Researcher: The target is a gamma-butyrobetaine hydroxylase-like N-terminal domain-containing protein from unclassified Acidobacteriota.

Target sequence: MLKNHPIKSYVTPTLVKRVSPTQTDITWNDGHAGSYPSWYLRENCPCATCVEEFTGQRKILKGSIPATLGRVDVQPVGNYALNFRWSDGHSTGIYTFEYLRKLCPCPRCLPEGLREPTEQPGRKPGSFEV

Starting minibinder: SEEEKEFALRNYRNMLRIIDEVDDPEDSNLFFIKLILKPVTKVRGKDIDVDKVYEKILKYFKEGEKEKAKEVLEEYIKEVMN

Predicted starting complex, target first:
């Protein structure tokens, strides 16, 4: 085993708080603490429906996830990930601890902050749906 | 090594914080204690049954005995640091 693997690269949540339907707070074993909006997690869902398998291109249009999207549930998956269930019915994302840690939006990880959430879901050009 | 011991002590404090912050014995956050015990035990090269340590913590937690759950962790960390 690489001598630094379990010490420096090991990433585990120490607490996952359901602050509100629109916010999940995760504290990490390295001392970082992130406040993750539900729209942010949903927009970055890593599942095959949301990410093109061969290109890695995100299938979700930025800004299309409303600020009101709710987290219905969050549960550990094995020893390595969290699964989130969303109010839009989507539940197929397996967010590894490493991935969530890379997404951490705390001021140390993301000093410019997240973009402003979308209050009204974006409507696609040419859409005639009601 | 010194780095290994610091890792173990930091995560001992992390597990104590989980016990302090969680009130509901069915809260899935308690599962993170089990996930932390594994790498700490492995880094220190100890042969400790982490599942049994975790089960003892859960038992005391379900009985409303948070201080006894912390004593289980204290015994664990003493063995790990030895």
């Amino acid at each position: 085993m690489l001598k630094n693997h379990p010490i420096k690269s090991y990433v585990t949540p120490t607490l996952v708080k359901r602050v509100s339907p629109t916010q999940t707070d995760i504290t990490w074993n390295d001392g970082h603490a992130g406040s993750y909006p539900s729209w942010y997690l949903r927009e970055n869902c890593p599942c095959a429906t949301c990410v093109e398998e061969f290109t890695g291109q995100r299938k979700i249009l930025k800004g299309s996830i409303p600020a009101t999207l709710g987290r219905v549930d969050v549960q550990p998956v094995g020893n390595y990930a969290l699964n989130f269930r969303w109010s839009d019915g989507h539940s197929t994302g397996i967010y590894t601890f490493e991935y969530l840690r890379k997404l951490c939006p705390c001021p140390r990880c993301l000093p410019e902050g997240l973009r402003e959430p979308t209050e009204q879901p974006g409507r696609k050009p040419g859409s005639f749906e009601v | 090594s010194e780095e290994e011991k610091e890792f173990a002590l930091r995560n001992y404090r992390n597990m104590l914080r989980i016990i302090d912050e969680v009130d509901d014995p069915e809260d899935s956050n308690l599962f993170f204690i089990k996930l932390i015990l594994k790498p700490v035990t492995k880094v220190r090269g100890k042969d400790i049954d982490v599942d049994k340590v975790y089960e003892k913590i859960l038992k005391y937690f379900k009985e409303g005995e948070k201080e006894k759950a912390k004593e289980v962790l204290e015994e664990y960390i003493k063995e790990v640091m030895n």

Modeller: Every structure and every effect on binding described here is computed, with no measurement behind it.

Researcher: The first round changes the binder by I18V/N29G/I36A. What happens?

Modeller: It brings a large predicted loss and is dropped. Binder I18 in helix 1 and I36 in helix 2 originally rest against target T14, while binder N29 touches target L15 and hydrogen-bonds to the V16 backbone. The variant has no reliable placement. Shrinking all three probably removes too much grip on this strand, though their shares can't be separated.

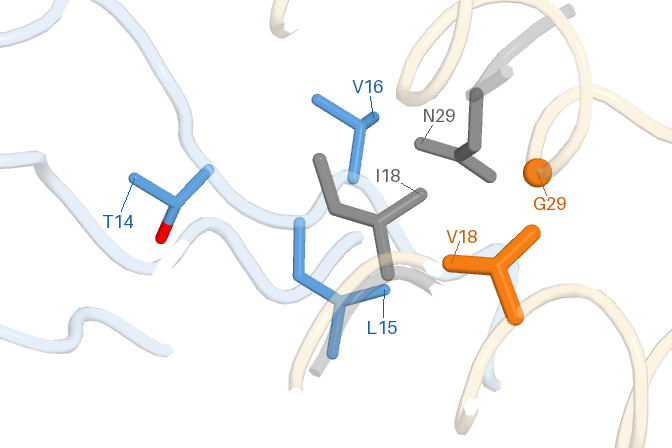
Binder changes N29G and I18V near target T14, L15 and V16, with old side chains gray, new ones orange and target residues blue. Dashes in these pictures mark polar contacts in a single prediction; the text counts only contacts that most of the models share.

Researcher: What about L35I, in helix 2?

Modeller: That comes out ahead in the prediction and becomes the working design. Both side chains lie against target N79 and F97, so the contacts don't explain the gain. Isoleucine branches closer to the backbone and may fit there more snugly.

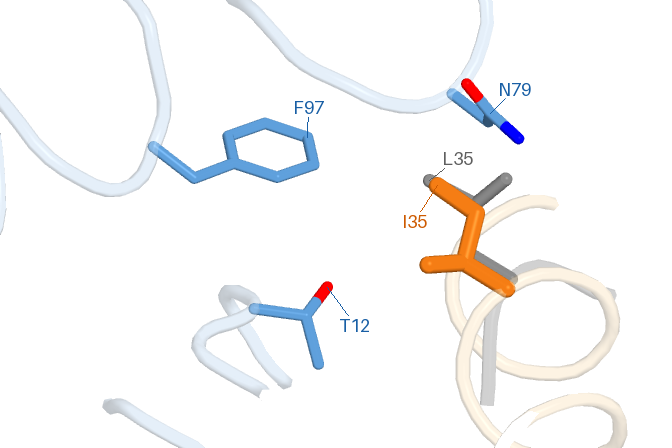
Binder L35I with target T12, N79 and F97.

Researcher: How does E4I/N14D compare with that?

Modeller: It underperforms badly in silico and is discarded. Binder position 4 only grazes target I7 either way. Binder D14 still touches target T14, but loses the hydrogen bond that N14 makes to the target's N29 backbone, and contacts with target I7, Y10 and T12 disappear elsewhere. Aspartate lacks asparagine's donor group, a plausible cause, although it isn't tested alone.

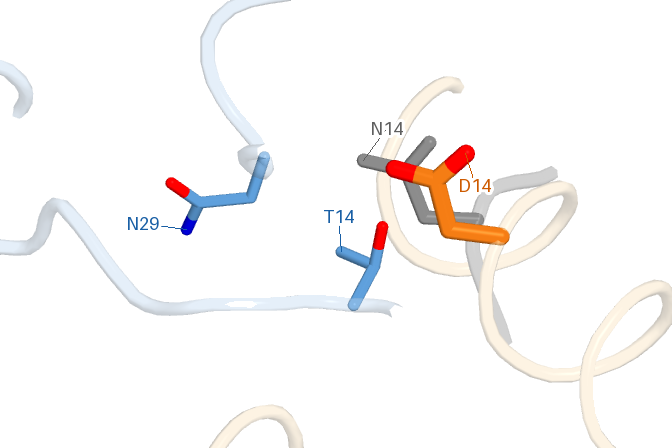
Binder N14D with target T14 and N29.

Researcher: And R10Y, in helix 1?

Modeller: It is computed to be strongly unfavorable, so the arginine stays. Binder R10 only brushes target N29 and D30, whereas tyrosine presses against N29. That added contact doesn't account for a loss. Perhaps the positive charge near D30 helps, or the rigid ring suits this loop poorly.

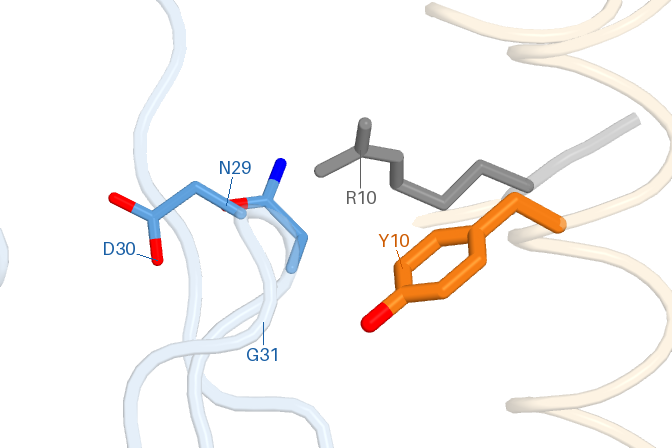
Binder R10Y with target N29, D30 and G31.

Researcher: What does F7M do?

Modeller: It is predicted to weaken binding greatly, and F7 is kept. From helix 1, the binder's ring covers target I7 and Y10. Methionine reaches only I7, and binder I36 also loses target T12. A broad aromatic face seems to support this patch better than a flexible chain.

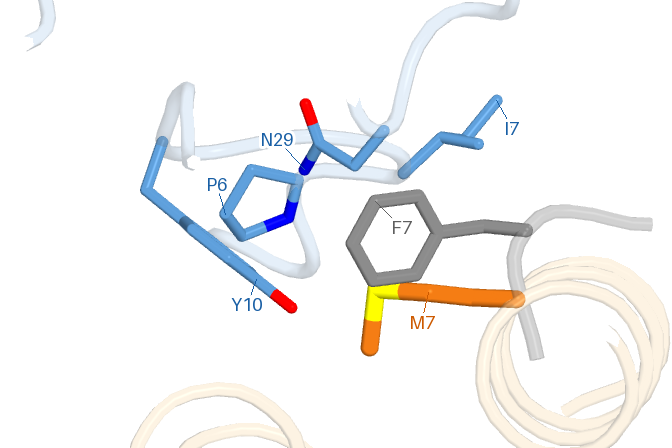
Binder F7M with target P6, I7, Y10 and N29.

Researcher: How does V43P fare?

Modeller: It falls behind in the prediction and is set aside. Binder V43 sits against target I7 and Y10, while proline holds no lasting contact. Binder N14's hydrogen bond and I36's contact with target T12 also go. Proline lacks a backbone NH and may distort helix 2, which could explain the distant effects.

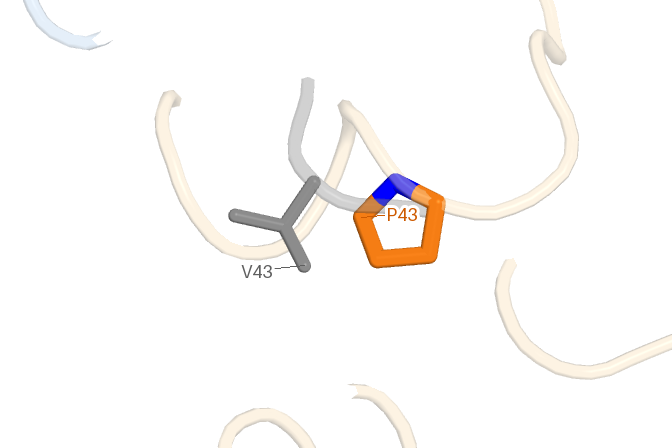
Binder V43P, with the old binder superimposed on the new pose and no target residue near enough to draw.

Researcher: What about N29M on the binder?

Modeller: The predicted loss is large, so the asparagine remains. It touches target L15 and hydrogen-bonds to the V16 backbone, and with methionine the complex can't be placed with confidence. Neither methionine nor the earlier glycine offers an amide, which suggests that this bond helps locate helix 2 on the strand.

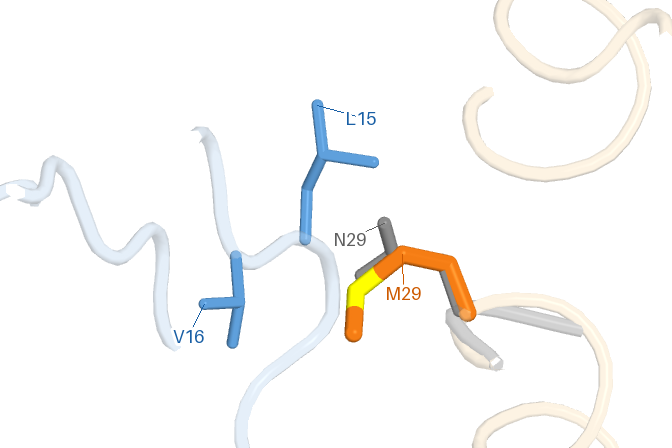
Binder N29M near target L15 and V16, with the variant superimposed on the earlier design's pose.

Researcher: How does R10E/F32W turn out?

Modeller: The pair is computed to be unfavorable and isn't kept. Binder F32, in helix 2, nestles among target P13, V16, L82 and F97. Tryptophan adds T14 and P76, but binder F31 loses target G78 and I36 loses T12, so the bigger ring may shift the helix. Binder E10 still skims target N29, and its reversed charge near D30 could also be responsible.

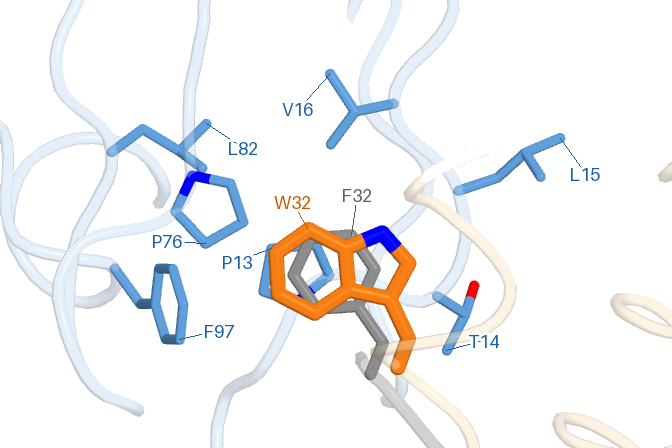
Binder F32W with target P13, T14, L15, V16, P76, L82 and F97.

Researcher: And F32I/P39L?

Modeller: That underperforms by a wide margin in silico and is dropped. Binder I32 touches target P13, T14 and L15 but misses V16, L82 and F97, apparently too short to fill the ring's place. Binder position 39 meets target Y10 either way. Binder N14's hydrogen bond also goes, as do contacts with target L15 and P76 from E21 and S28. I suspect position 32, without being able to isolate it.

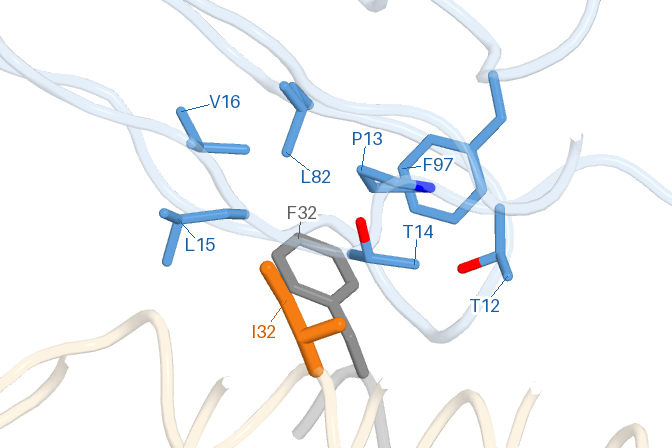
Binder F32I with target T12, P13, T14, L15, V16, L82 and F97.

Researcher: What comes of N11Q/S28M/I36L?

Modeller: It is predicted to strengthen binding, and all three enter the working design. Binder N11 hardly reaches target N29, but the longer glutamine hydrogen-bonds to its backbone. Binder M28 extends serine's contact with target P76 to the nonpolar V16 and V74. Binder L36 rests on target T12, as isoleucine does. The new bond and the extra packing could each contribute.

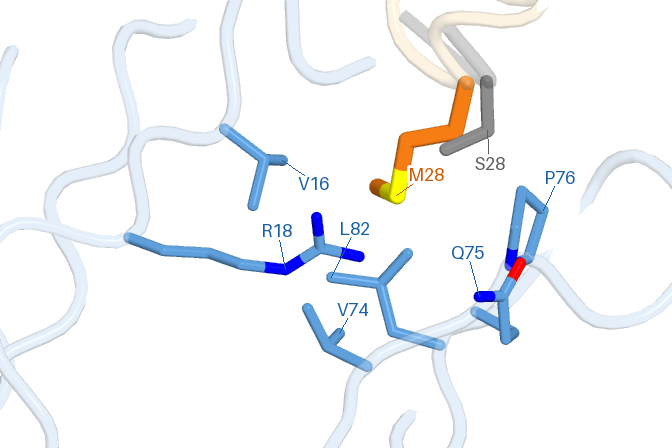
Binder S28M with target V16, R18, V74, Q75, P76 and L82.

Researcher: What is the result for I18H/F32L/V43L?

Modeller: It comes out far behind in the prediction and is rejected. Beforehand, binder I18 meets target T14, F32 meets P13, V16 and F97, and V43 meets I7 and Y10. Afterwards there is no dependable pose to inspect. Reshaping three nonpolar contacts at once may be too much, and no single change can be blamed.

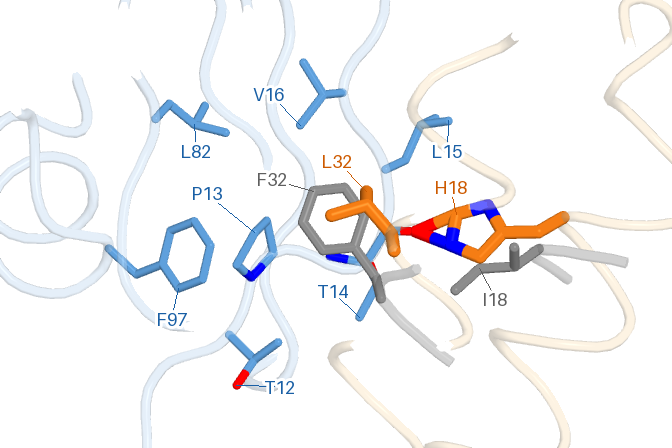
Binder F32L and I18H with target T12, P13, T14, L15, V16, L82 and F97.

Researcher: How about E3V/E21R/M28A?

Modeller: The prediction is essentially unchanged, so the working design stands. Binder positions 3 and 21 loosen their contacts with target I7 and L15 respectively, and A28 keeps only target P76. Unless the changes offset one another, these contacts are dispensable, which cautions against crediting M28 for the earlier gain.

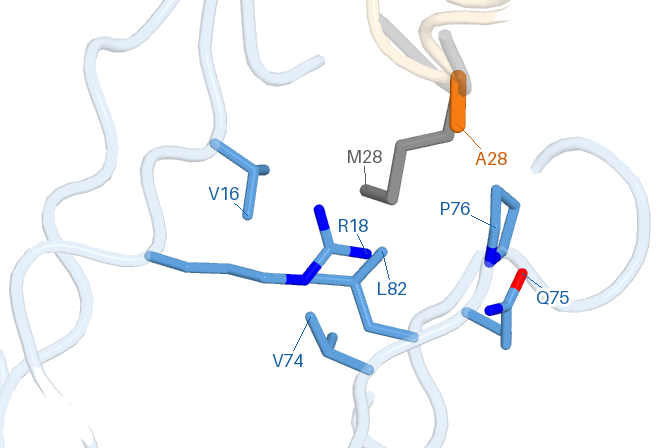
Binder M28A with target V16, R18, V74, Q75, P76 and L82.

Researcher: What does E4N/P39I give?

Modeller: A predicted gain, and both are carried forward. The contacts offer little explanation: binder position 4 still grazes target I7, and 39 still lies on Y10, while binder F7 loses target Y10 and V43 loses I7. Replacing proline might make helix 2 more regular, but P39L was part of a losing pair, and E4N may contribute.

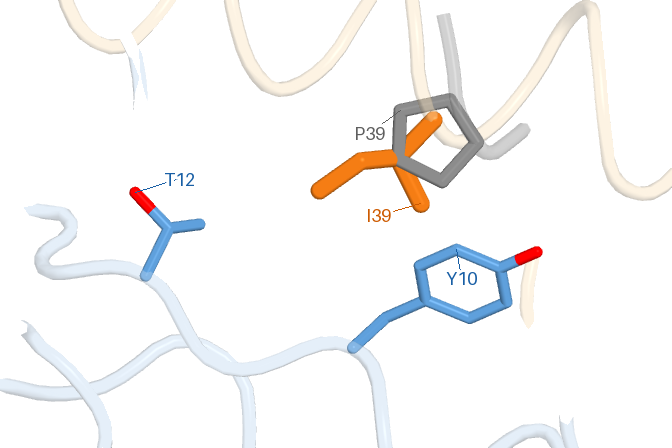
Binder P39I with target Y10 and T12.

Researcher: And K38Q, in helix 2?

Modeller: It is about neutral in silico and isn't adopted. Both binder side chains only skim target N79, so the charge at this edge appears to matter little.

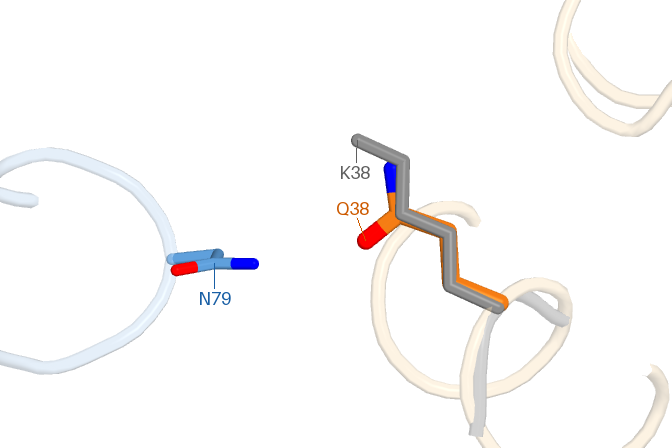
Binder K38Q with target N79.

Researcher: How does Q11H/E21K do?

Modeller: It is predicted to weaken binding, so neither is kept. Binder H11 touches target N29 without glutamine's backbone hydrogen bond, and binder N14 loses its bond there too. Binder K21 gives up glutamate's salt bridge to target K17 and most contact with L15. Since the round containing E21R was neutral, the lost hydrogen bonds look the likelier cause.

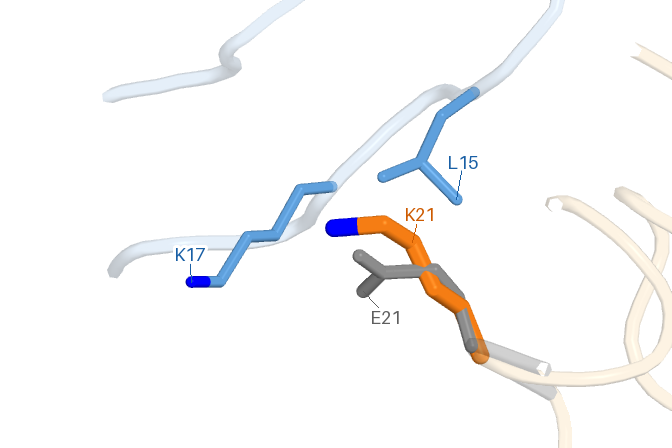
Binder E21K with target L15 and K17.

Researcher: What about F31Y?

Modeller: The prediction barely moves, and F31 stays. In helix 2, this binder ring lies on target P76 and G78. Tyrosine keeps P76 and trades G78 for a hydrogen bond to N79, seemingly an even exchange.

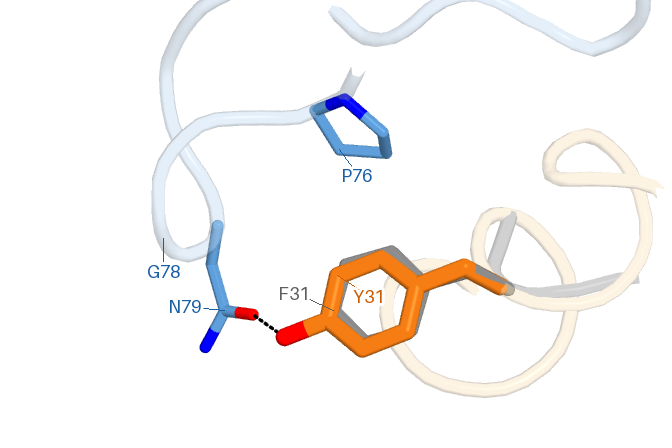
Binder F31Y with target P76, G78 and N79.

Researcher: Which design is best overall?

Modeller: The one carrying E4N/N11Q/S28M/L35I/I36L/P39I. It far outperforms the start in silico, with a confidently predicted interface.

Final sequence: SEENKEFALRQYRNMLRIIDEVDDPEDMNLFFIKILLKIVTKVRGKDIDVDKVYEKILKYFKEGEKEKAKEVLEEYIKEVMN

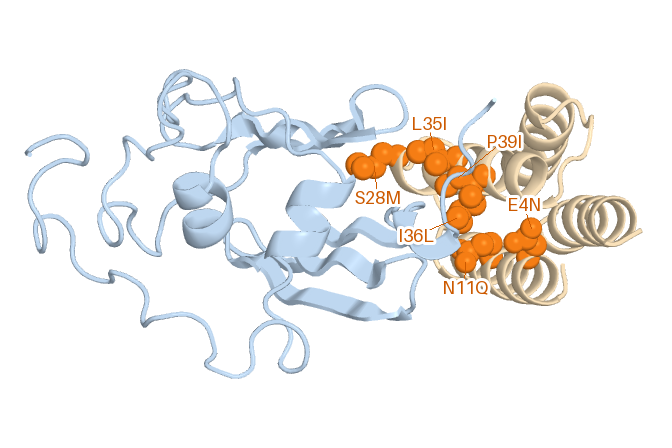
The whole final complex, with the target pale blue, the binder pale orange and side chains that differ from the start as orange spheres.

Researcher: So what does this target want from a binder?

Modeller: The predictions favor nonpolar packing located by amides that bond to the target's backbone. Binder N29 bonds to target V16, while binder Q11 and N14 bond to target N29. The evidence is clearest for binder N29, which was changed alone.

For packing, they favor phenylalanine at binder 32 against target P13, V16 and F97, with isoleucine at 35 beside N79 and F97. Binder F7, I39 and V43 cover the target's I7 and Y10 patch, and binder I18 and L36 cover target T14 and T12. Arginine is preferred at binder 10, despite its slight contact. Binder 31 and 38 appear tolerant, as perhaps are 3, 21 and 28.

The predictions argue against removing those amides, losing the ring at binder 7, or placing tyrosine at 10 or proline at 43. Resizing F32 also looks risky, though it was only tried alongside other changes. Extra contacts alone don't ensure a predicted gain.